# A nanobody meets an acidic patch on an NTF2 family protein

An aspartate sits on a helix of our target, a nuclear transport factor 2 family protein from Microbacteriaceae, with a second aspartate one turn away and nonpolar side chains alongside. Every structure and binding outcome here comes from computation rather than experiment.

Target sequence: MSNVDIVRAHYDASARGDLPGMVADFAPDIVWTECAGFPTAGTYIGPDAVIDGVFGPTAAEWDGFGVAIDQLVVDGDTVVGVGRYTATHRGTGKALDARTVHVWTVRDGRIAAFEQVADSRIAALAATP

Starting nanobody: QVQLQESGGGLVQPGGSLRLSCAASGTGANLDVMGWYRQAPGKERELVASIVGDDKISYAESVEGRFTISRDNVKNTLYLQMNSLKPEDTAMYYCRDRLSGSWGQGTQVTVSS

Numbering runs sequentially along each chain, without an antibody scheme. The target's aspartates are D48 and D52, and its nonpolar neighbours include L19, P20 and I51. Each design edits the parent sequence, meaning the best nanobody so far.

## CDR2 and its surroundings

Does S58R, in CDR2, sacrifice binding strength?

Result: No, predicted strength improves. Serine hydrogen-bonds to target D48, whereas arginine forms a salt bridge with it and rests against target P47. Added reach and complementary charge probably outweigh the loss of packing between binder Y37 and target D52. S58R joins the parent sequence.

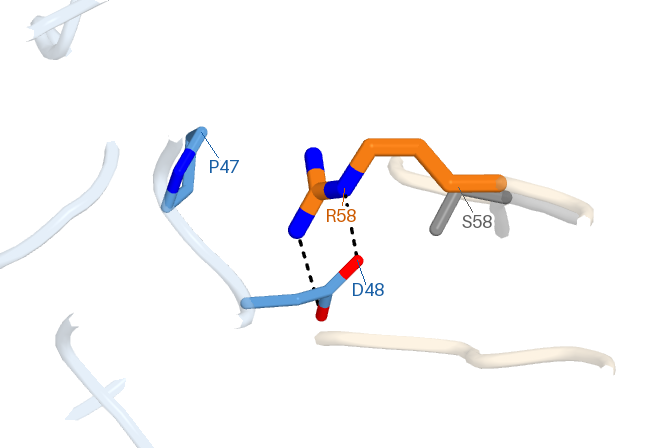
S58R near target P47 and D48, with the old side chain gray, the new one orange and target residues blue. The close-ups each come from a single predicted structure, whose polar contacts are dashed; the text follows the consensus of the predictions, so the two can differ.

A colleague thinks S50P, also in CDR2, binds more poorly than the parent sequence. Is that true?

Result: No, it is predicted to bind more strongly. A hydrogen bond to target D48 gives way to packing by the proline ring, and binder V52 gains contact with target I51. A snug fit may matter more here than a hydroxyl. S50P is kept.

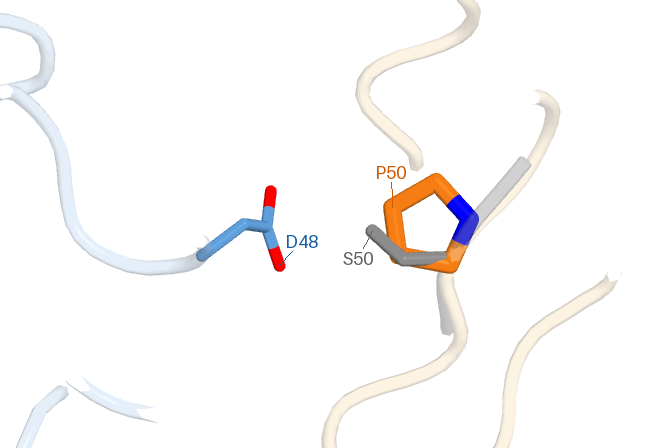
S50P beside target D48.

Does V52A strengthen binding?

Result: No, predicted binding gets far weaker. This CDR2 valine touches both P20 and I51 on the target. With alanine, no reliable binding pose emerges, perhaps because a lone methyl cannot span those nonpolar surfaces.

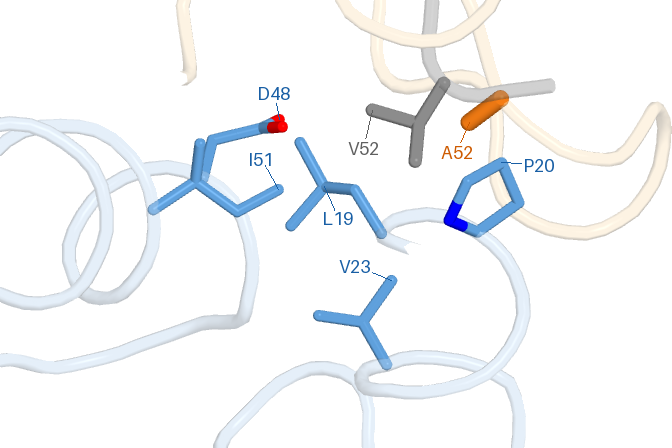
V52A among target L19, P20, V23, D48 and I51.

Do N30S in CDR1 and R58K in CDR2 together cost binding strength?

Result: Yes, the predicted cost is large. Binder N30 has no stable target contact, while R58 meets target P47 and D48. Lysine retains the positive charge, yet the variant cannot be placed confidently. Neither edit can be blamed individually.

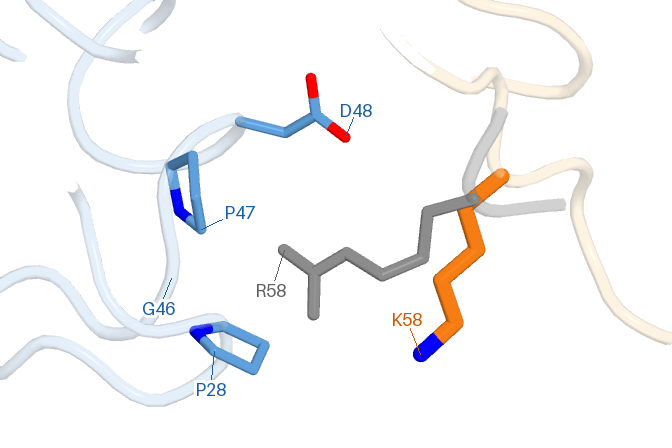
R58K near target P28, P47 and D48.

Is it true that D55N with I57H, both in CDR2, binds more poorly than the parent sequence?

Result: No, the pair is predicted to bind far more strongly. Binder D55 only grazes target V23, and I57 makes no lasting contact. Now N55 hydrogen-bonds to the backbone of target P20 and leans on A24. H57 hydrogen-bonds to and presses against target D48, which loses its salt bridge to binder R58. Both new residues engage, so this design cannot divide the credit. Both are carried forward.

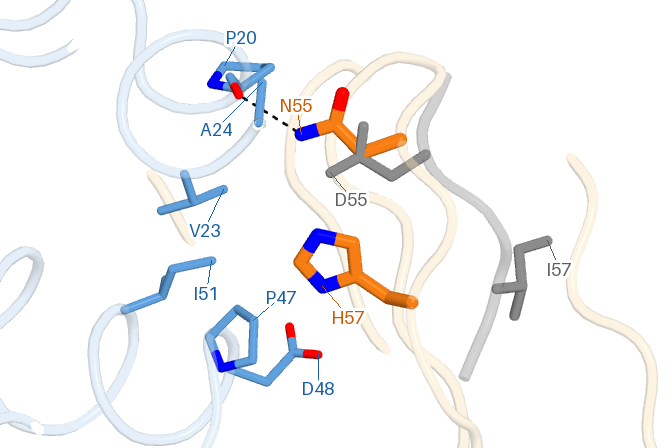
D55N and I57H with target P20, A24 and D48.

## The loops facing target P20 and D48

Do the CDR1 edits D32I and V33W strengthen binding?

Result: No, computed binding falls sharply. Binder D32 just brushes target P20, while V33 nestles against target L19 and P20. The variant finds no dependable pose. Tryptophan may be too bulky, but the isoleucine could also be responsible.

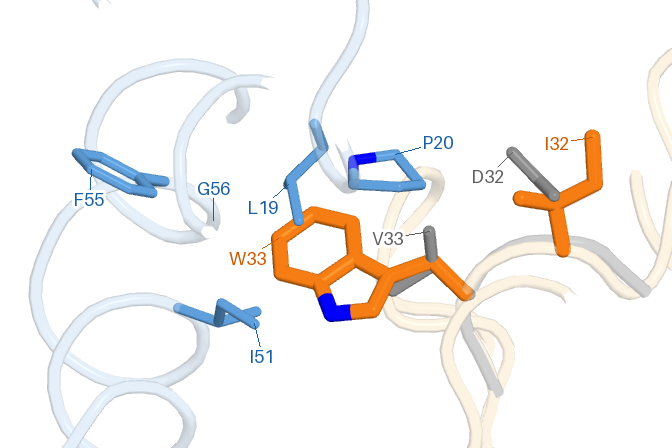
V33W and D32I near target L19, P20 and I51, laid onto the earlier design's pose.

Does P50I give up binding strength?

Result: Yes, a great deal in the prediction. Proline sits against target D48, and isoleucine leaves the binding pose uncertain. Since serine and proline both fit here, the larger, branched side chain may crowd the aspartate.

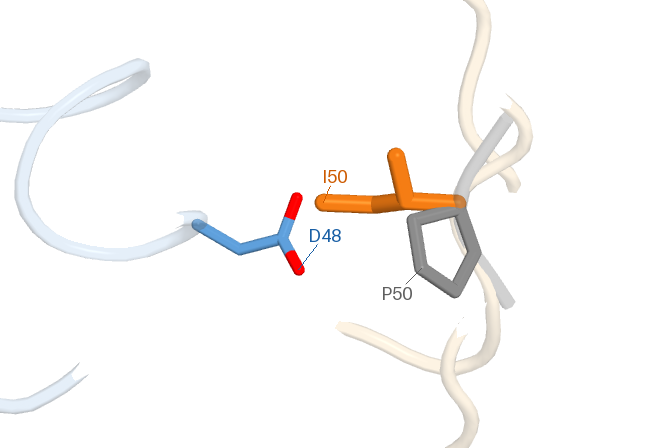
P50I at target D48, laid onto the earlier design's pose.

Would my colleague be right to expect poorer binding from D32L in CDR1 with R98H in CDR3?

Result: Yes, predicted binding is much poorer, with no convincing pose. Binder D32 hardly meets target P20. R98, however, forms salt bridges with target D48 and D52, hydrogen-bonds to the D48 backbone and lies against D48 and I51. Shorter and mostly neutral, histidine is the likelier culprit, though it is not tested alone.

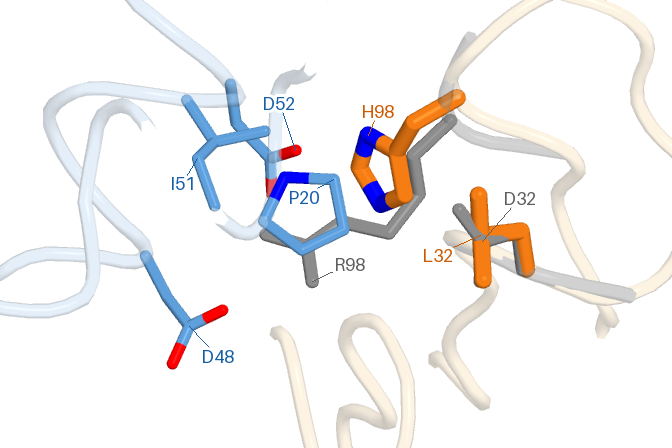
R98H and D32L near target P20, D48, I51 and D52, laid onto the earlier design's pose.

## CDR2 along target P20 to P28

Does N55Q tighten binding?

Result: No, predicted binding stays about the same. Glutamine preserves the hydrogen bond to the backbone of target P20 but drops the contact with A24, suggesting that the shared amide matters more than length. The parent sequence keeps N55.

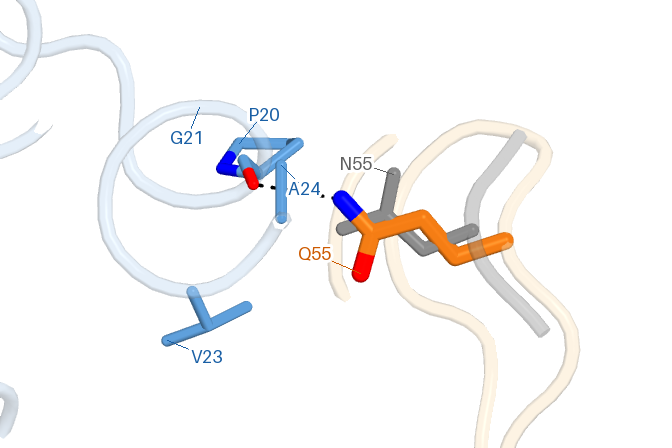
N55Q beside target P20, V23 and A24.

Do D32E and N55S sacrifice binding strength?

Result: Yes, computed strength drops. Binder E32 skims target P20 just as D32 does, while S55 loses asparagine's hold on target P20 and A24. Serine may be too short, although the paired edit leaves the cause open.

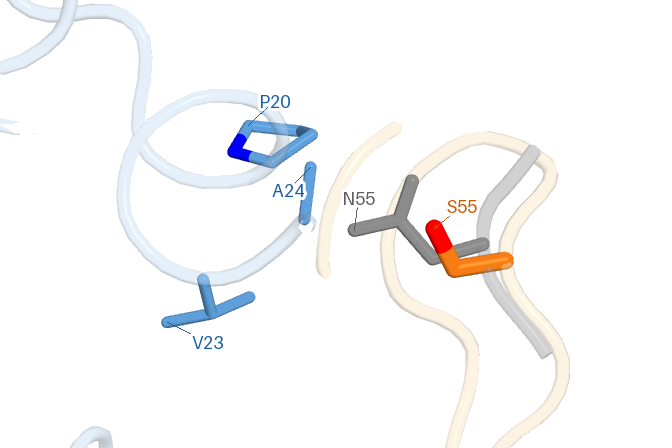
N55S near target P20, V23 and A24.

Is my colleague right that R58Y binds more poorly than the parent sequence?

Result: Yes, predicted binding is weaker. In this parent, R58 rests on target P28, and tyrosine does too. The losses lie elsewhere: binder N55 leaves target A24, and H57 lets go of target D48. The aromatic ring may shift CDR2.

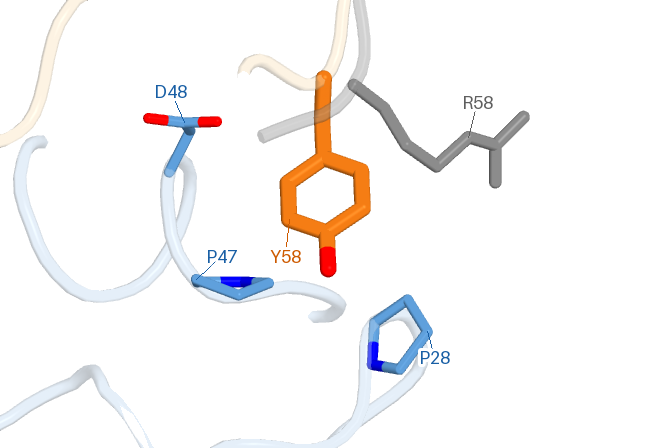
R58Y with target P28, P47 and D48.

Does V52A strengthen binding now that the parent sequence carries N55 and H57?

Result: No, predicted binding is again far weaker. Valine still spans target P20 and I51, and alanine again yields no trustworthy pose. The added CDR2 contacts apparently cannot replace that nonpolar packing.

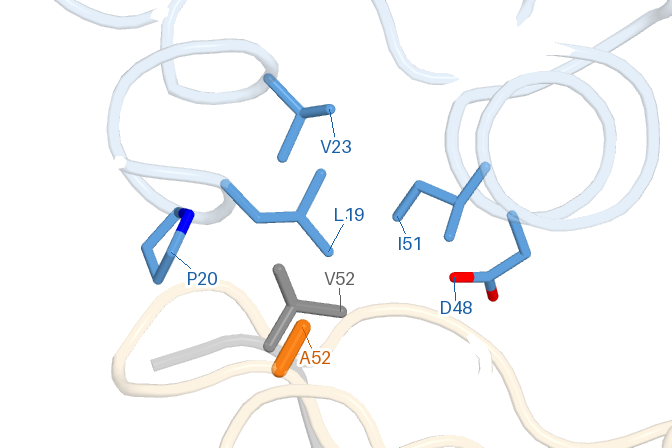
V52A with target P20, I51 and their neighbours.

Does G53R, next along CDR2, cost binding strength?

Result: Yes, the modelled loss is large. Glycine lightly touches target P20, and with arginine the complex cannot be placed reliably. That slight contact explains little, but space may be tight, or the loop may need glycine's flexibility.

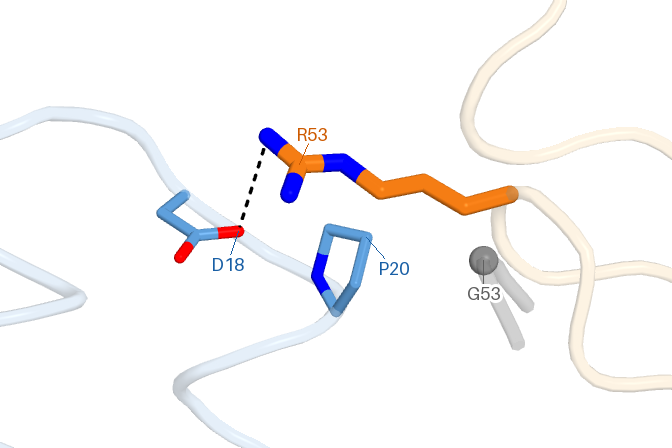
G53R near target D18 and P20.

## CDR3 and CDR2 across the site

Is it true that R98Q binds more poorly than the parent sequence?

Result: Yes, far more poorly in the prediction, with no settled pose. Arginine links target D48 and D52 while lying against I51. Glutamine can hydrogen-bond but cannot form salt bridges. Like histidine, it probably lacks the necessary charge and reach.

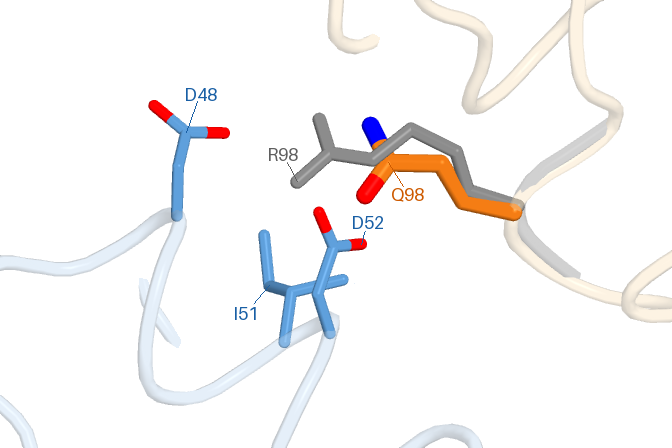
R98Q at target D48, I51 and D52, laid onto the earlier design's pose.

Does N55D strengthen binding?

Result: No, predicted binding weakens. Restoring aspartate removes the contacts with target P20 and A24. Binder H57 also releases target D48, though R58 regains its salt bridge there. Aspartate cannot donate a hydrogen bond to a backbone carbonyl, which may explain the decline. This reversal suggests that N55 contributes to the earlier paired gain.

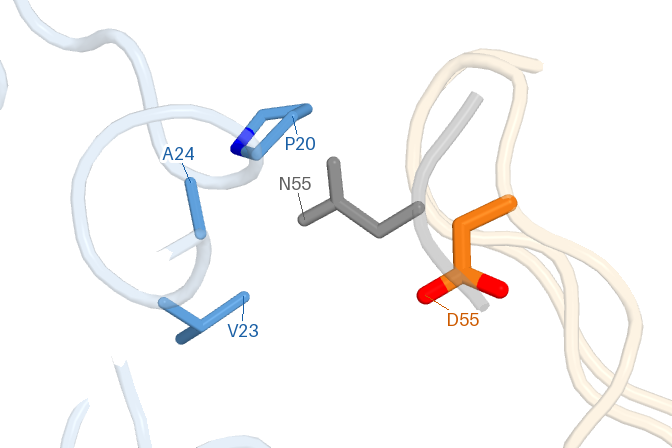
N55D near target P20, V23 and A24.

Does R96Q, in CDR3, sacrifice binding strength?

Result: Yes, the predicted sacrifice is large. Arginine forms a salt bridge with target D52, and the neutral glutamine variant has no credible pose. Binder R98 alone seems insufficient for this acidic patch.

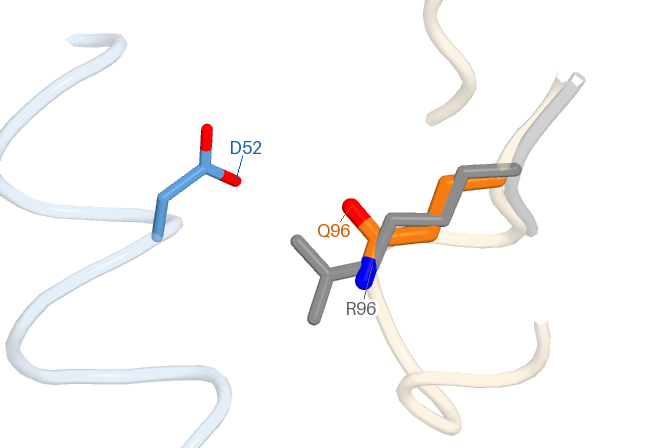
R96Q beside target D52.

My colleague expects N55P to bind more poorly than the parent sequence. Does it?

Result: Yes, predicted binding is much weaker. Proline loses the contacts with target P20 and A24, binder H57 disengages from target D48, and R98 no longer presses against that aspartate. Proline has no hydrogen-bond donor and may also distort CDR2.

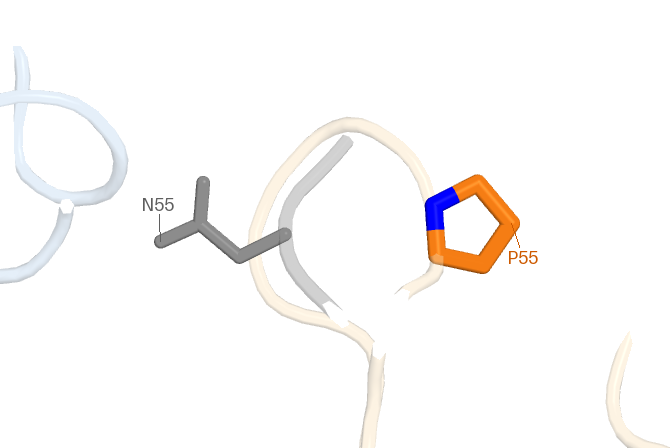
N55P, with the old binder laid onto the new pose and no target residue close enough to draw.

## What this target wants

The best design carries S50P, D55N, I57H and S58R. It is predicted to bind far better than the starting nanobody, with a confidently modelled interface.

Final sequence: QVQLQESGGGLVQPGGSLRLSCAASGTGANLDVMGWYRQAPGKERELVAPIVGDNKHRYAESVEGRFTISRDNVKNTLYLQMNSLKPEDTAMYYCRDRLSGSWGQGTQVTVSS

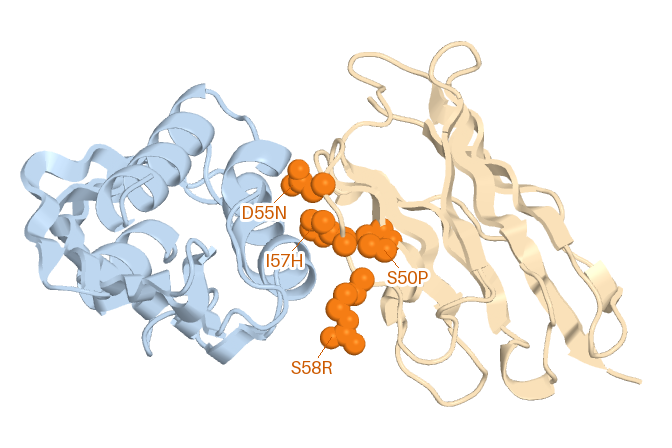
The final complex, with the target pale blue, the binder pale orange and changed side chains as orange spheres.

The predictions favor long, positive side chains at binder positions 96 and 98, facing target D48 and D52. Around D48, they favor compact P50 together with hydrogen-bonding H57, though histidine's separate contribution is unresolved. Arginine does best among the residues tried at binder position 58, even though it ends up against target P28.

On the nonpolar side, the predictions favor valine at binder position 52, spanning target P20 and I51. Binder V33 and L99 cover target L19, while framework Y37 and L47 meet the aspartates, but none of these is tested alone. Binder position 55 suits an amide, asparagine or glutamine, that reaches the backbone of target P20.

The binder edits to avoid, on these predictions, are neutralizing either CDR3 arginine, shrinking V52, putting bulk at position 50 or 53, and placing aspartate or proline at 55.